# Substitutions in a nanobody against a DUF3316 protein

The target is a DUF3316 domain-containing protein from Vibrionales: MKLLSMMTVIATTSLFSFQAMGSGVYHRAAVESKIFKGDVVASQSQAYESGKQIWMEINGKSSYELSKILPQASEKVDVRSFEIRNGSIKVKETMNSSGEINFVPMVKVDFKYNYRPSF

The starting nanobody, numbered sequentially rather than by an antibody scheme: QVQLVESGGGLVQAGGSLRLSCGASGTTSNILSMGWYRQASGKQRELVASIFLFGSTIYADSVKGRFTISRDNAKNTVYLQMNSLKPEDTAVYYCKAGQLSPGGSESYWGQGTQVTVSS

In silico complex, binder last:
Amino acid sequence: MKLLSMMTVIATTSLFSFQAMGSGVYHRAAVESKIFKGDVVASQSQAYESGKQIWMEINGKSSYELSKILPQASEKVDVRSFEIRNGSIKVKETMNSSGEINFVPMVKVDFKYNYRPSF
Amino acid sequence: QVQLVESGGGLVQAGGSLRLSCGASGTTSNILSMGWYRQASGKQRELVASIFLFGSTIYADSVKGRFTISRDNAKNTVYLQMNSLKPEDTAVYYCKAGQLSPGGSESYWGQGTQVTVSS
């Protein structure tokens, strides 16, 4: 039997873009968010600690490094323009088949960057 | 893709020690966490220990003080030192790596290594 636990961290991208001015050849600005799920853990405190570590590792990355992990689709992005705006941690409770409650950190990362739209 | 190879499992008497190793290969950039899960016969897979890129650790309550996780980032290798082993530590131990990517965070698992603690 195959256990389909959270073997793959599910990332969701909520795209909220407006037609704002970007700098130079990168005419548009994007404001987006992405949710990073961490590992299933046995306690709420472990989940918050895990979420904090995930946030700190993402927030500590350079703009170039962020450009490699944040955009879902390939636009012509300015790899020097990525900025983390803020983040939040929520903890999701899950029930396993034995009736035990486990915890999953959900780290939402809000960010912005500049790009050149393709036509 | 990341491939994980575990080693160090085996049979040991209660009170004894084992050291597990897990090496990561393949596309190993942006691995932010590595750790160990275990699954005893008839039980759900549970987190044993996890270590993040900057050295922060999380342990299951049942192993605190007896197990120590460590990481060699240059070798992309994680170790689990298991001391004062008890029969209830008997399980298949799985290495896990969490990696950031444009598709979000992804989890990779090893094949598992059996640890059997006899009374």

Every structure and outcome here comes from computational prediction, not measurement.

## Round 1: L100I/G104K

Q: In the binder's CDR3 loop, L100 rests against target F36, I58 and I69, while G104 grazes target K34 and F36. Does L100I/G104K weaken predicted binding?

A: Yes, it is predicted to be weaker, so the starting design remains the baseline. The variant has no reliable pose to inspect. Isoleucine's branching or lysine's bulk and charge could be responsible, but this round cannot separate them.

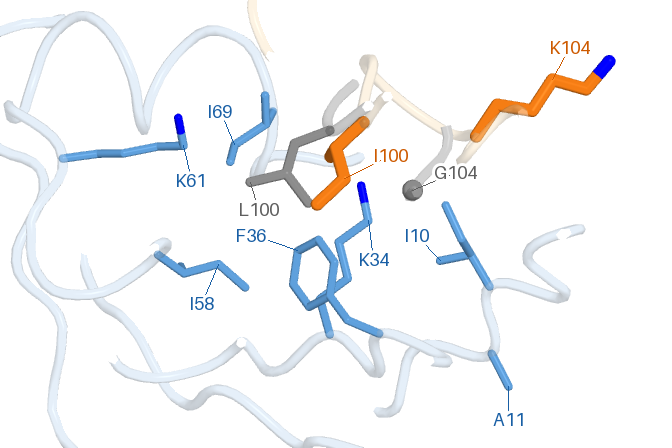
L100I/G104K near target K34, F36, I58 and I69, with old side chains gray, new ones orange and target residues blue. The close-ups each come from a single predicted structure, whose polar contacts are dashed; only those that persist from model to model count as bonds in the text.

## Round 2: Y59Q

Q: Binder Y59, in CDR2, makes a backbone hydrogen bond to target Q46. For predicted binding, is Y59Q one to keep or toss?

A: Either; modelled binding is about the same, and the baseline stays. Glutamine retains the bond, as suits a backbone interaction, though binder L53 and F54 lose contact with target E57.

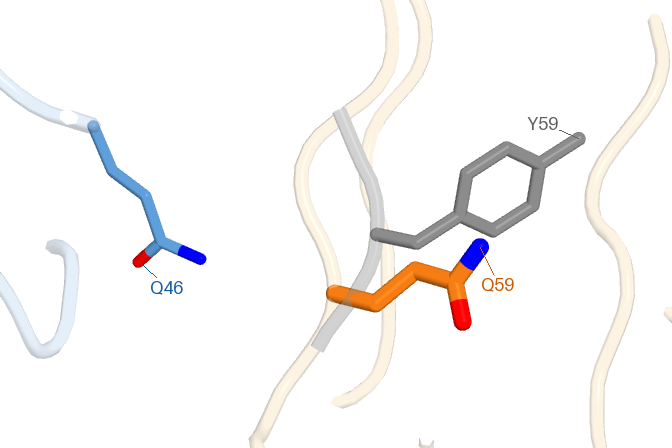
Y59Q beside target Q46.

## Round 3: S56R

Q: Binder S56, in CDR2, touches and hydrogen-bonds to target Q53. How is S56R predicted to bind compared with the baseline?

A: Much as the baseline does, so serine stays. Arginine lies along target E49 and Q53 and forms a salt bridge with E49. The cost of desolvating and ordering a long side chain may cancel that attraction.

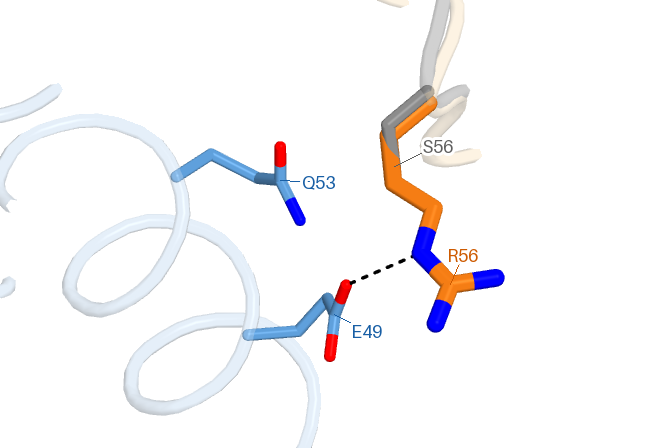
S56R with target E49 and Q53.

## Round 4: L100D

Q: Binder L100 meets the hydrophobic target residues F36, I58 and I69. Should we prioritize L100D when choosing binders to make?

A: There is no particular reason to; predicted binding hardly changes, and leucine stays. The pose shifts, with aspartate forming a salt bridge to target K34. Binder L47 and S50 gain contact with target D39, while binder N30 loses its hydrogen bond to target K61. Such gains and losses may balance.

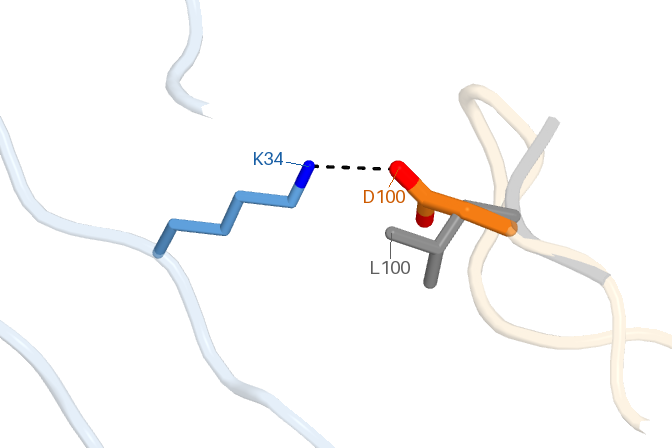
L100D and target K34, with the old binder laid onto the new pose.

## Round 5: G104W

Q: Binder G104 only brushes the target's strand residues K34 and F36. Is G104W predicted to be a stronger binder?

A: No, it is modelled as weaker and is dropped. No dependable pose emerges. Since the variant with lysine here also suffers, the loop may need glycine's small size or backbone freedom.

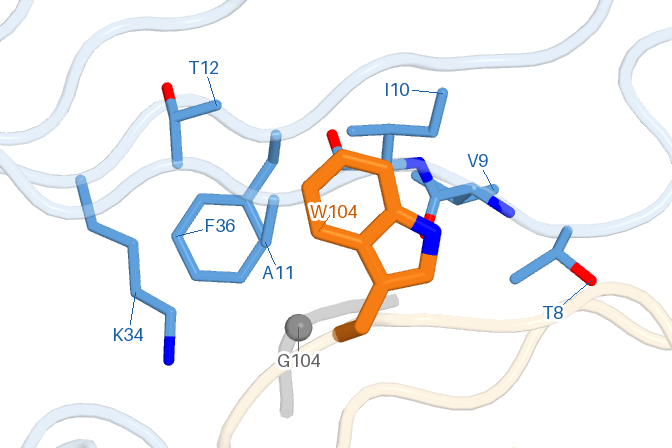
G104W laid onto the earlier design's pose, near target T8 to T12, K34 and F36.

## Round 6: S107F

Q: Binder S107, in CDR3, touches target M7. Would you rate S107F positive, negative or null for predicted affinity?

A: Positive, most likely, and it becomes the baseline. Phenylalanine settles against the target's loop residues G38 and D39. Glycine leaves its backbone accessible, which plausibly gives a flat ring a surface to cover.

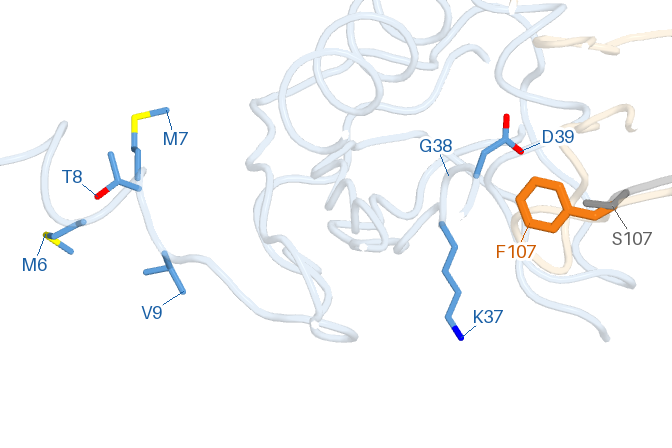
S107F with target M6 to V9 and K37 to D39.

## Round 7: P102L

Q: Binder P102, in CDR3, makes a backbone hydrogen bond to target K34 and leans on target I69. Does P102L make a weaker binder in the prediction?

A: Yes, modelled binding falls, and proline stays. Leucine keeps both interactions and also reaches target K68 and P71, so the contacts do not explain the loss.

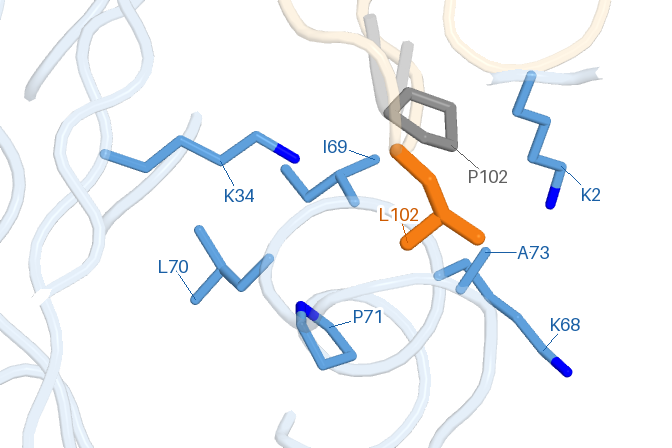
P102L among target K34, K68, I69 and P71.

## Round 8: S105R

Q: Binder S105, in CDR3, sits against target K37 and hydrogen-bonds to its backbone. S105R: keep or toss, going by predicted binding?

A: Toss; predicted binding is far worse, and the binder cannot be placed with confidence. A long, positive side chain may crowd this spot or be repelled by target K37.

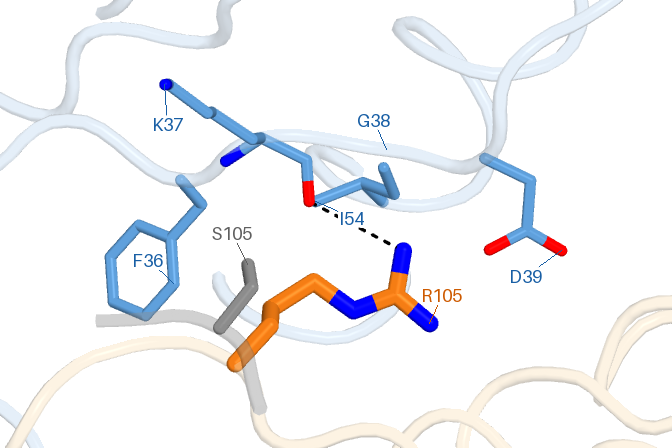
S105R near target F36 to D39 and I54.

## Round 9: L32H

Q: Binder L32, in CDR1, contacts I54 and E57 on a target helix. How does the modelled binding of L32H compare with the baseline's?

A: It is predicted to bind more tightly and is carried forward with S107F. Histidine touches target I54. Elsewhere, binder S56 gains a hydrogen bond to target E49, and binder L100 reaches target E57. A compact polar ring may suit this partly charged surface and let the other loops settle.

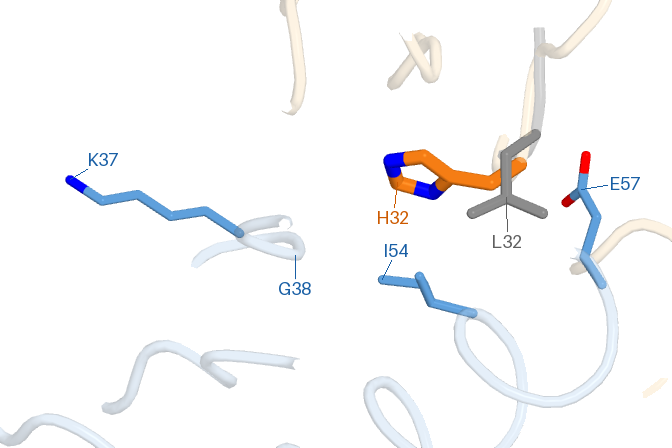
L32H with target K37, G38, I54 and E57.

## Round 10: H32Y/F107E

Q: Binder H32 touches target I54, and binder F107 covers target K37, G38 and D39. Does H32Y/F107E deserve priority among binders to make?

A: No, predicted binding falls, and the baseline holds. Tyrosine still meets target I54, but glutamate finds no lasting partner, and binder F54 leaves target E57. Repulsion between the glutamate and target D39 is plausible, although either substitution could contribute.

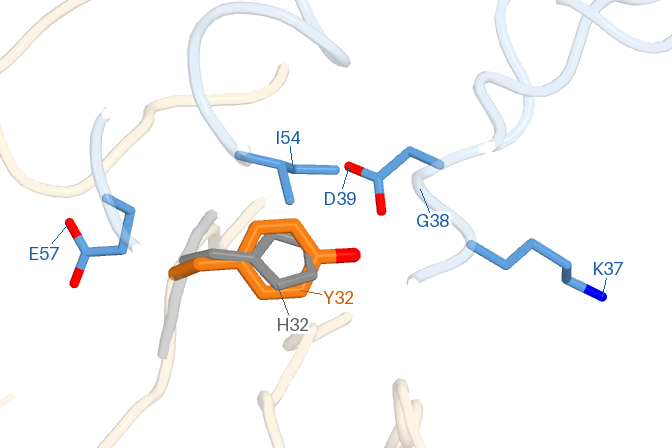
H32Y near target K37 to D39, I54 and E57.

## Round 11: Y59Q/S105L

Q: Binder Y59 has its backbone hydrogen bond to target Q46, and binder S105 touches and hydrogen-bonds to target K37. Is Y59Q/S105L a stronger binder in the prediction?

A: Yes, it is modelled as stronger, and both substitutions join the baseline. Glutamine keeps the backbone bond, and leucine rests on target G38. Binder H32 now touches target Q53 and hydrogen-bonds to target E57, while binder Y37 switches its bond from target V40 to D39. Binder N30 and S33 lose their bonds to target K61 and D39, respectively.

Because Y59Q alone is neutral on the starting design, S105L is the likelier cause, perhaps through nonpolar packing that reseats the binder.

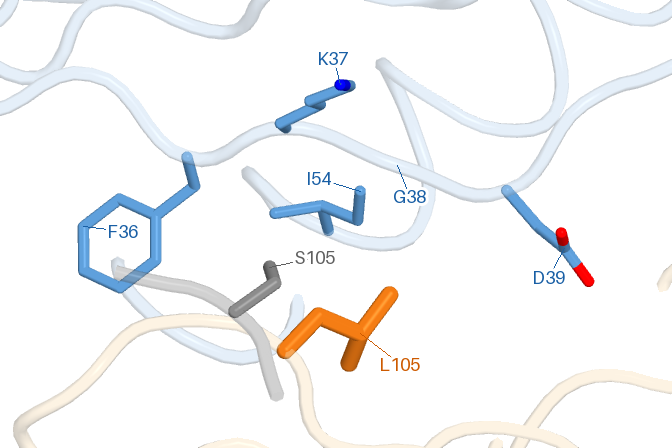
S105L beside target F36 to D39 and I54.

## Round 12: G103N

Q: Binder G103, in CDR3, has no consistent contact with the target. Is G103N positive, negative or null for computed affinity?

A: Null, most likely, so glycine stays. Asparagine finds no regular partner either, suggesting that this position lies outside the interface.

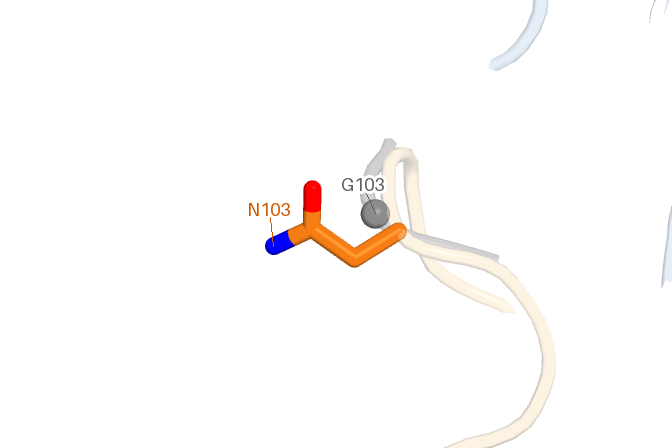
G103N, with no target residue near enough to draw.

## Round 13: H32Y

Q: Binder H32 lies against target Q53 and I54 and hydrogen-bonds to target E57. Does H32Y alone weaken predicted binding?

A: Yes, predicted binding is far weaker, and histidine stays. Tyrosine touches target I54 and E57 without the hydrogen bond. Binder L53 and F54 lose target E57, and binder S56 loses target Q53; new contacts from binder N30, I58 and K96 evidently do not compensate. The larger ring may push CDR2 off the helix, consistent with binder F54 also losing contact in round 10.

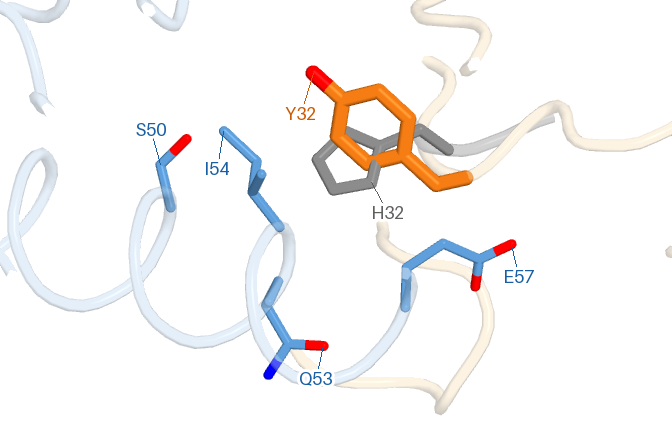
H32Y against target S50, Q53, I54 and E57.

## Round 14: S56Y

Q: Binder S56 now hydrogen-bonds to target E49 and touches target Q53. On predicted binding, do we keep or toss S56Y?

A: Either; computed binding is essentially unaffected, and serine stays. Tyrosine spreads over the same residues, while binder F54 gains target Q53 and binder P102 regains target I69. Lost hydrogen bonds from binder Y37, Q44 and Q59 may offset those gains.

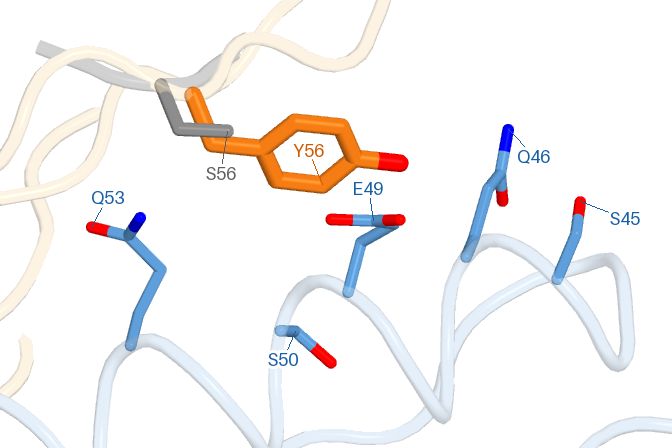
S56Y near target Q46, E49 and Q53.

## Round 15: L105M

Q: Binder L105 rests on target G38. How would you expect L105M to bind relative to the baseline?

A: It is predicted to bind about equally well, so leucine stays. Methionine reaches target I54 instead, and binder F107 takes up contact with target G38. The position seems to accept either nonpolar chain.

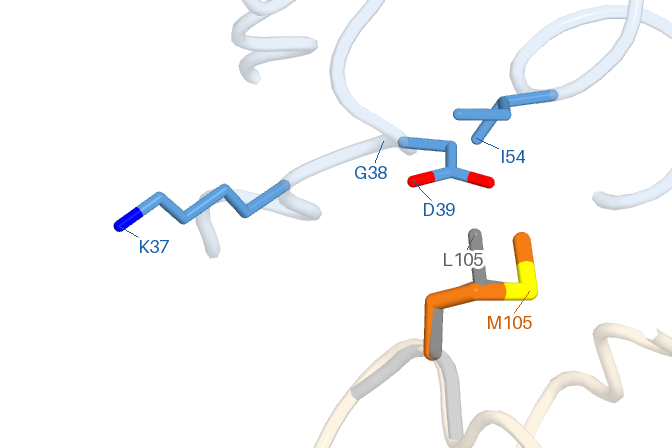
L105M with target K37 to D39 and I54.

## Round 16: P102Q

Q: Binder P102 retains its backbone hydrogen bond to target K34. Should P102Q move up our list of binders to make?

A: Not especially; predicted binding is about the same, and proline stays. Glutamine preserves that bond and adds hydrogen bonds to the backbone of target P71 and Q72. Proline's rigidity thus looks dispensable. Polarity may suit this spot better than leucine's greasiness, though the baseline differs from that of round 7.

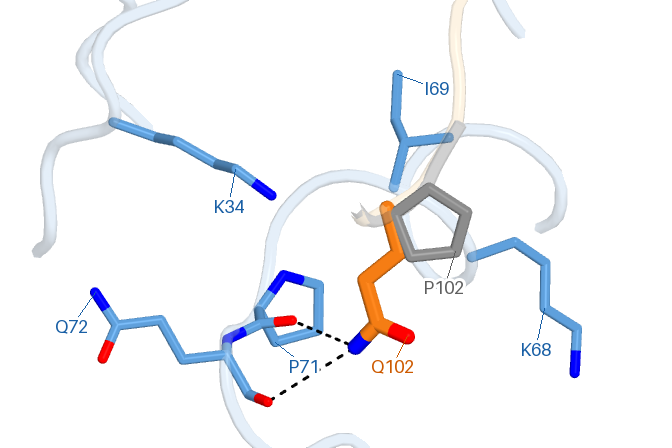
P102Q near target K34, P71 and Q72.

## Round 17: L100F/P102K

Q: Binder L100 contacts target F36, E57 and I58, and binder P102 has its backbone bond to target K34. Is L100F/P102K expected to be a stronger binder?

A: No, it is predicted to bind about as well, and the baseline stands. Phenylalanine keeps leucine's partners and adds target I54, K61 and I69. Lysine keeps the backbone bond and touches target K68. The broader contact brings no net gain, and opposing effects of the two substitutions cannot be excluded.

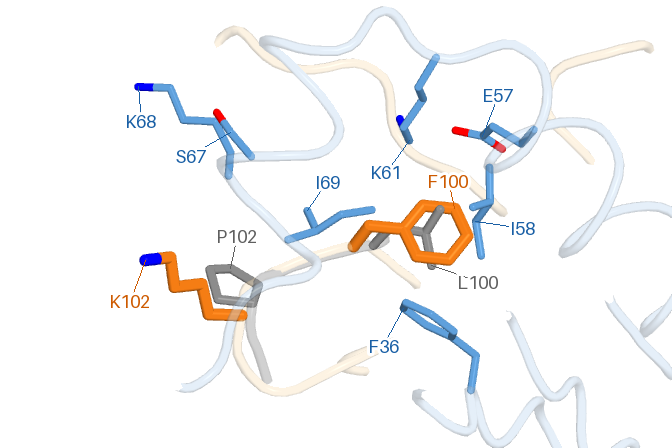
L100F/P102K among target F36, E57, I58, K61, K68 and I69.

## The resulting design

The best design is the round 11 baseline, L32H/Y59Q/S105L/S107F, which has a confidently modelled interface and is predicted to bind far better than the start.

Its sequence: QVQLVESGGGLVQAGGSLRLSCGASGTTSNIHSMGWYRQASGKQRELVASIFLFGSTIQADSVKGRFTISRDNAKNTVYLQMNSLKPEDTAVYYCKAGQLSPGGLEFYWGQGTQVTVSS

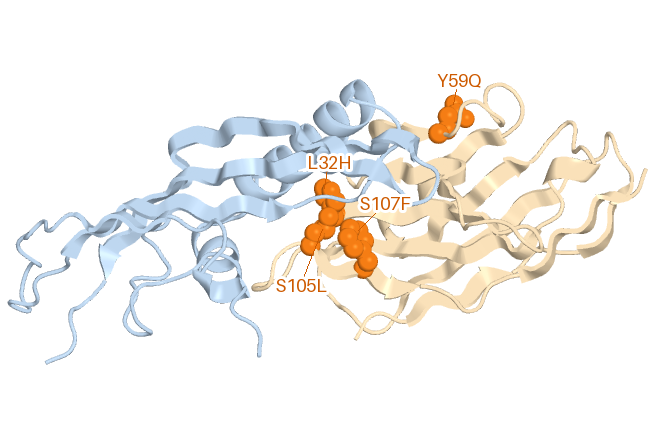
The whole final complex, with the target pale blue, the binder pale orange and the L32H/Y59Q/S105L/S107F side chains as orange spheres.

## What this target wants from a binder

The predictions favor a binder that holds both the target helix around Q46 to I58 and the strand and loop from K34 to D39. On the helix, they favor histidine at binder position 32, supported by CDR2 residues F52, L53, F54, S56 and I58. Over target G38 and D39, they favor nonpolar side chains: phenylalanine at binder 107 and, probably, leucine or methionine at 105. Binder Y37 and K96 give target D39 its polar partners, and binder L100 spans the two surfaces, though it tolerates replacement.

The predictions disfavor tyrosine at binder 32, leucine at 102, bulk at 104 and arginine at 105. Glutamate at 107 is suspect, but appears only in a pair. The substitutions tried singly at binder 56, 59 and 103 change little, and extra contacts alone are no promise of better predicted binding.